A phenylalanine on a short helix, with an arginine and a glutamate close by, marks the site this nanobody faces on a C-type lysozyme inhibitor domain-containing protein from Bacteroidota.

Target: MFASVASAQLSPKGADKDKHGCKGSAGYTFSVIKNDCVRIFEEKIQLKEVDNKKSYISNAAVILSEDGKKAEIFLPSSDGSLVLDKLASKKAVVYKKGQYTLTKNKNAYTLKLANKVVFKS

Starting binder: EVQLVESGGGLVQPGGSLTLSCAASGFTFPIGFMAWYRQAPGKKRELVAGVFIDGDTIYMDSVKGRFTISRDNAKNSVYLQMNSLRAEDTAVYYCAAILKRRLLRYYWGQGTLVTVSS

Numbering is sequential along each chain, not an antibody scheme. Every structure and outcome here is a computed guess, presumably a reasonable one, and none is measured. Each variant is compared with the template, the best design so far.

Q: What do G55->F and D56->N do in CDR2?

A: The variant is predicted to bind worse. In the template, G55 has no steady contact, while D56 forms a salt bridge with target R39. Losing that charge may matter, but the variant cannot be placed reliably, so its contacts are unknown.

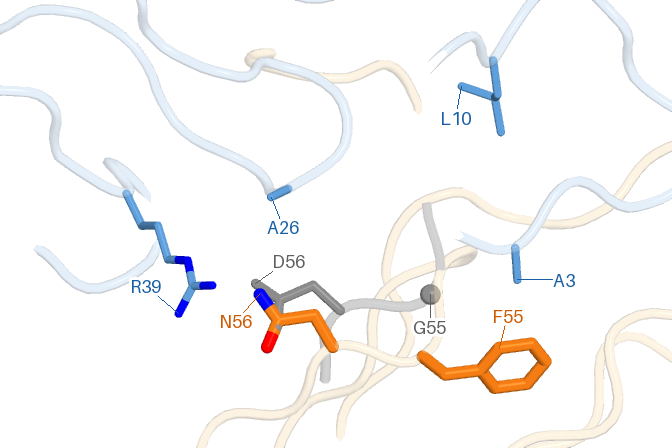
G55->F and D56->N, with old side chains gray, new ones orange and target residues, including A26 and R39, blue. The close-ups each come from a single predicted structure, whose polar contacts are dashed; the text follows the consensus of the predictions, so the two can differ.

Q: How does R105->I in CDR3 fare?

A: Computed binding goes down sharply. Binder R105 lies against target Y56 and hydrogen-bonds to target S58. An isoleucine side chain cannot make that bond, though the new pose is too uncertain to confirm this as the cause.

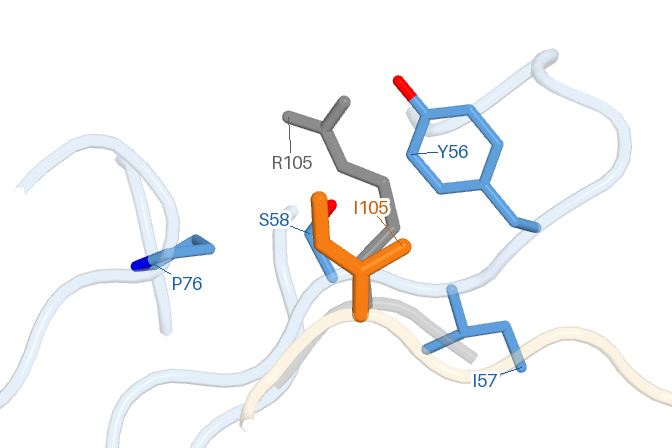
R105->I beside target Y56, S58 and P76.

Q: What if R105->I comes with I58->K, K100->L and Y106->W?

A: This is a predicted gain, and all four enter the template. The pose shifts: binder K58 forms a salt bridge with target E42, which isoleucine only grazes, L100 reaches target S25, and I105 rests on target Y56, S58 and P76. Binder W106 keeps the backbone hydrogen bond to target I57. No single mutation can be credited, but the effect of I105 appears to depend on its surroundings.

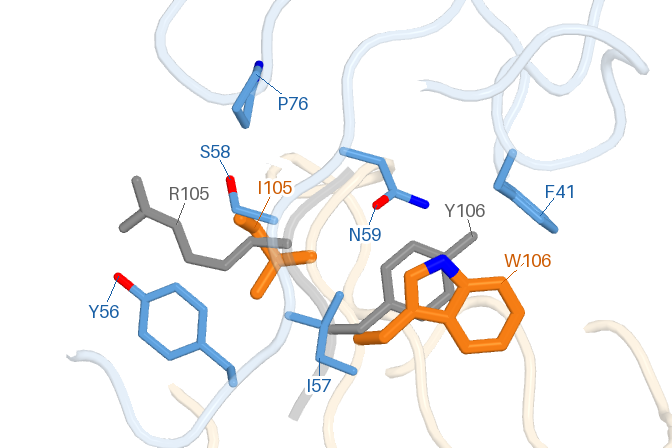
R105->I and Y106->W among target F41, Y56, I57 and P76.

Q: What follows from I98->T, L103->P, I105->V and W106->Y in CDR3?

A: Computed binding goes down. Binder position 98 loses target F41, 103 loses target G27, I40 and F41, and 105 keeps only target Y56. Binder Y106 adds target N59, but thinner hydrophobic packing overall may explain the result.

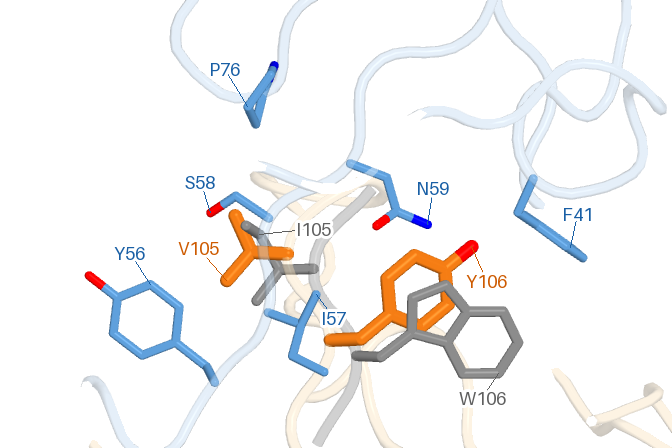
I105->V and W106->Y near target Y56, I57 and N59.

Q: How do I53->L and D56->S affect CDR2?

A: The variant is predicted to bind better and becomes the template. Where I53 only brushes target S25, L53 sits against it and makes a backbone hydrogen bond. Binder S56 gives up the salt bridge to target R39, while F52 regains target A26 and G27. A closer fit to this target loop may outweigh the lost charge pair.

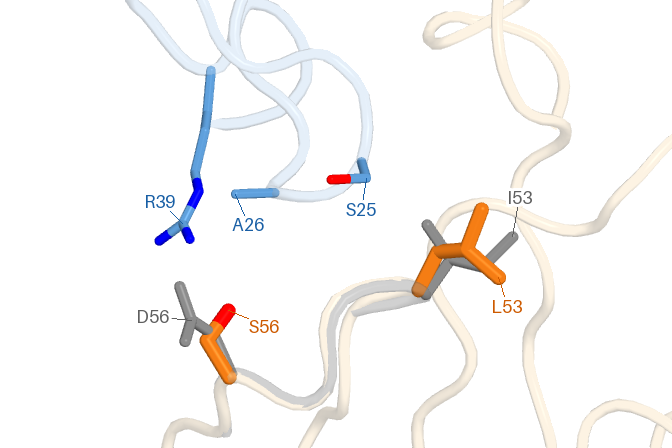
I53->L and D56->S with target S25, A26 and R39, the old binder laid onto the new pose.

Q: What about L99->P in CDR3?

A: Computed binding goes up, and the proline stays. Neither residue has a steady target contact. Elsewhere, binder I105 gains target S58, while L103 and W108 lose target I40 and I57 respectively. Proline may stiffen the loop, but the contacts do not explain the gain.

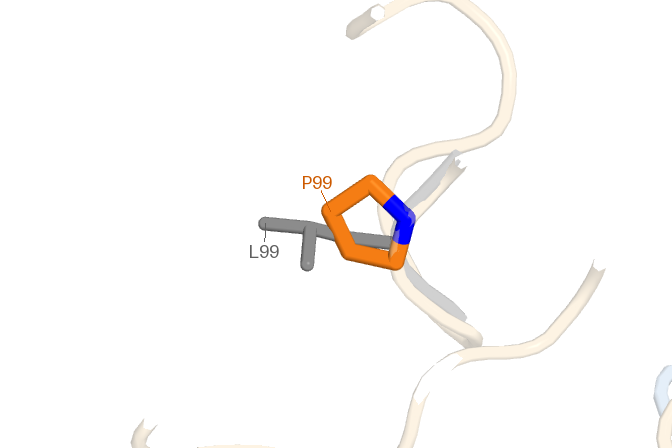
L99->P, with no target residue near enough to draw.

Q: What does W106->Y do alone?

A: It brings a predicted loss. Both residues keep the backbone bond to target I57, but tyrosine touches target N59 instead of F41. The larger tryptophan ring seems better suited to reaching that phenylalanine.

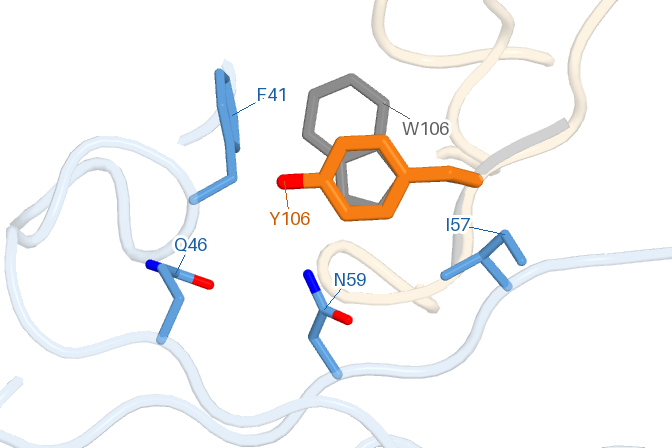
W106->Y with target F41, I57 and N59.

Q: And K58->Q in CDR2?

A: Computed binding is about level, so the template keeps lysine. A hydrogen bond replaces the salt bridge to target E42. Glutamine also removes a positive charge near target R39, so lost attraction and relieved repulsion may cancel.

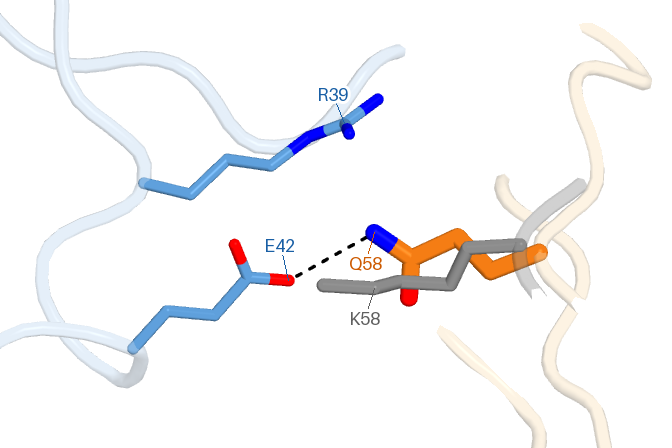
K58->Q beside target R39 and E42.

Q: How does I98->T fare by itself?

A: It is predicted to bind better and is carried forward. Threonine gives up isoleucine's contact with target F41, but binder L103 now meets that ring, L104 adds target A60, and S56 hydrogen-bonds to target R39. The smaller residue may let its neighbours settle. The earlier loss involving T98 probably arises from the accompanying mutations or the different template.

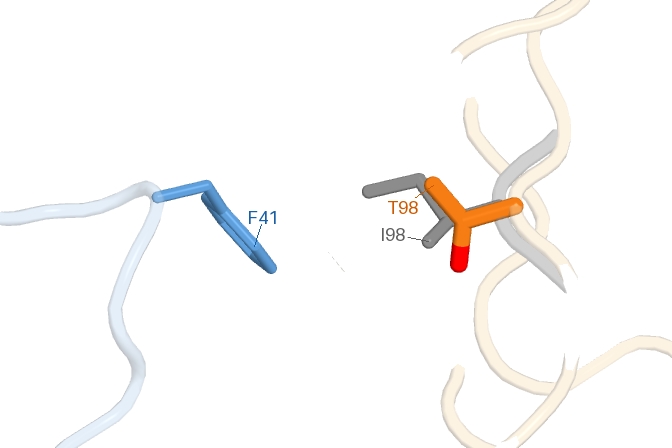
I98->T beside target F41.

Q: What happens with I105->V and Y107->R?

A: The predicted loss is large. Both CDR3 positions still touch target Y56, but valine falls short of target P76, and arginine replaces an aromatic neighbour of that tyrosine with a flexible, charged one. Binder S56 also loses its bond to target R39. Either mutation could be responsible.

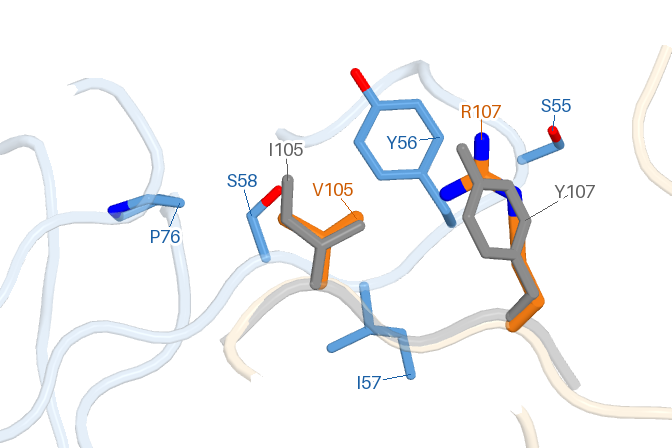
I105->V and Y107->R around target Y56 and P76.

Q: What is the effect of L104->W in CDR3?

A: Computed binding falls steeply. Leucine nestles among target I40, N59, A60, F74, L75 and P76. Tryptophan keeps the backbone bond to target N59 but packs only against I40, L75 and P76, suggesting it is too bulky for this hollow.

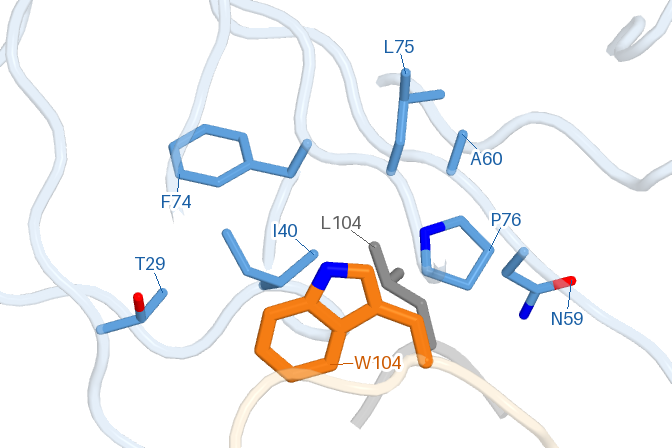
L104->W among target I40, N59, A60, F74, L75 and P76.

Q: How do P30->V, F52->Y, L53->V and Y107->F fare together?

A: The variant is predicted to bind far worse. Binder position 30 in CDR1 still has no steady contact, and the other three keep their target partners, so the contacts offer no explanation.

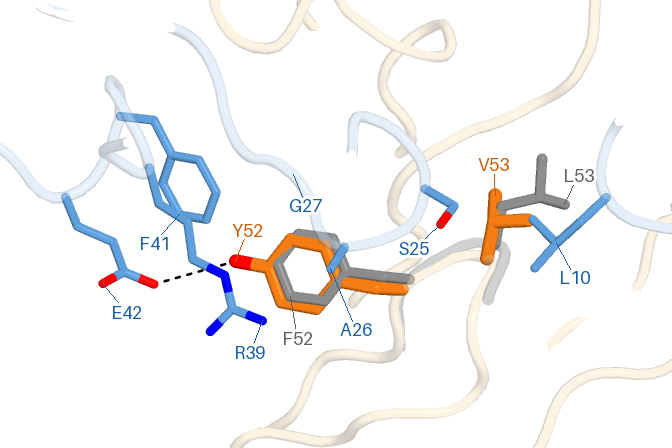
F52->Y and L53->V near target S25, A26, G27, R39 and F41.

Q: What about F52->N with S56->W?

A: A large predicted loss results. Binder F52 spans target A26, G27, R39 and F41, whereas asparagine reaches only A26. Binder W56 leans on target R39 without serine's hydrogen bond, and L53 lets go of target S25. CDR2 appears to lose its seating.

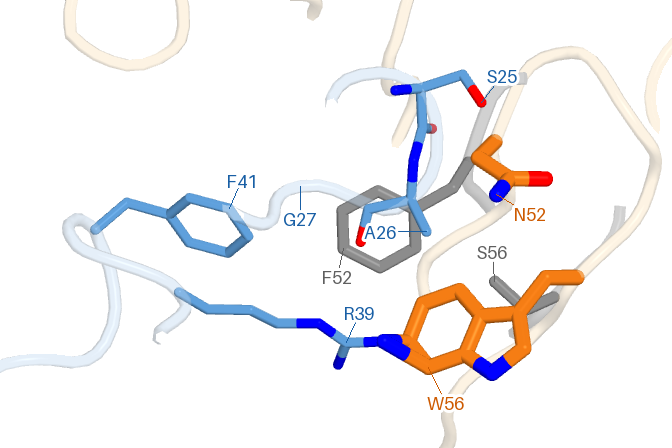
F52->N and S56->W with target A26, G27, R39 and F41.

Q: What do L53->T and R102->I do?

A: Computed binding goes far down. Binder T53 preserves the contacts with target S25. In CDR3, however, R102's salt bridge to target D79 gives way to a glancing contact with target S78, and binder S56 loses its bond to target R39. The missing charge is a plausible cause, though it is not tested alone.

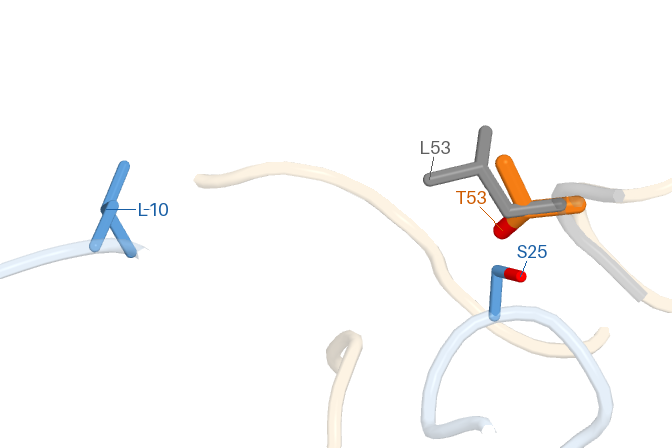
L53->T near target L10 and S25.

Q: What comes of F33->W, F52->H, D54->N and K58->A?

A: This variant is predicted to bind much worse. In the template, F33 in CDR1 and F52 both touch target F41, while D54 and K58 pair with target K23 and E42. Altering both rings and removing both charges may be too much at once, but no dependable pose emerges to check this.

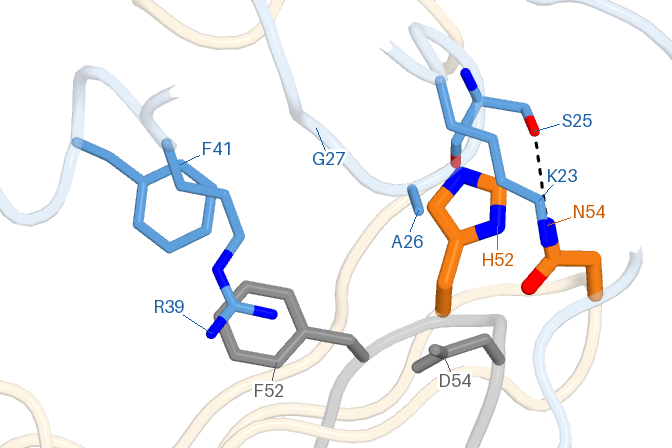
F52->H and D54->N with target K23, S25, R39 and F41.

Q: How does Y107->W fare?

A: It gives a large predicted loss. Either ring lies against target Y56, and binder R102 even gains a hydrogen bond to the backbone of target L75. The contacts leave this result unexplained.

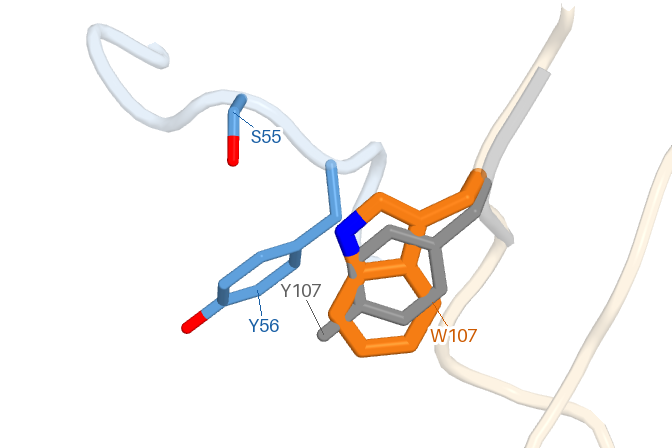
Y107->W beside target S55 and Y56.

The best design carries I53->L, D56->S, I58->K, I98->T, L99->P, K100->L, R105->I and Y106->W. It is predicted to bind far better than the start, with a confidently modelled interface.

Final binder: EVQLVESGGGLVQPGGSLTLSCAASGFTFPIGFMAWYRQAPGKKRELVAGVFLDGSTKYMDSVKGRFTISRDNAKNSVYLQMNSLRAEDTAVYYCAATPLRRLLIWYWGQGTLVTVSS

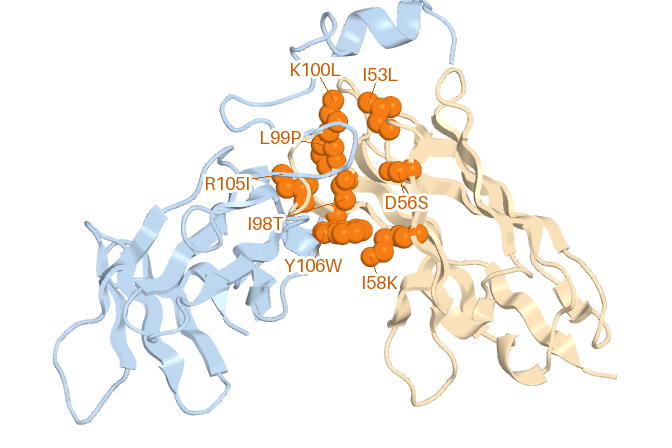
The final complex, with the target pale blue, the binder pale orange and side chains that differ from the start as orange spheres.

The predictions favor a binder that surrounds target F41 with hydrophobic side chains: F33, F52, L103 and W106, where tryptophan beats tyrosine. In CDR3, they favor backbone bonds from 104 and 106 to target N59 and I57, leucine at 104, and tyrosine at 107 against target Y56. Binder I105 reaches target P76, but is favored only in combination with other mutations. Threonine at 98 and proline at 99 seem to help indirectly.

Around this core, the favored binder holds target S25 through the backbone of L53 and D54 and offers target R39 a small polar partner, S56. Its D54, K58 and R102 complement target K23, E42 and D79, although glutamine serves about as well at 58. The predictions argue against tryptophan at binder positions 104 and 107 and, less certainly because those mutations come in groups, against replacing F52, shortening I105 or removing the charge of R102.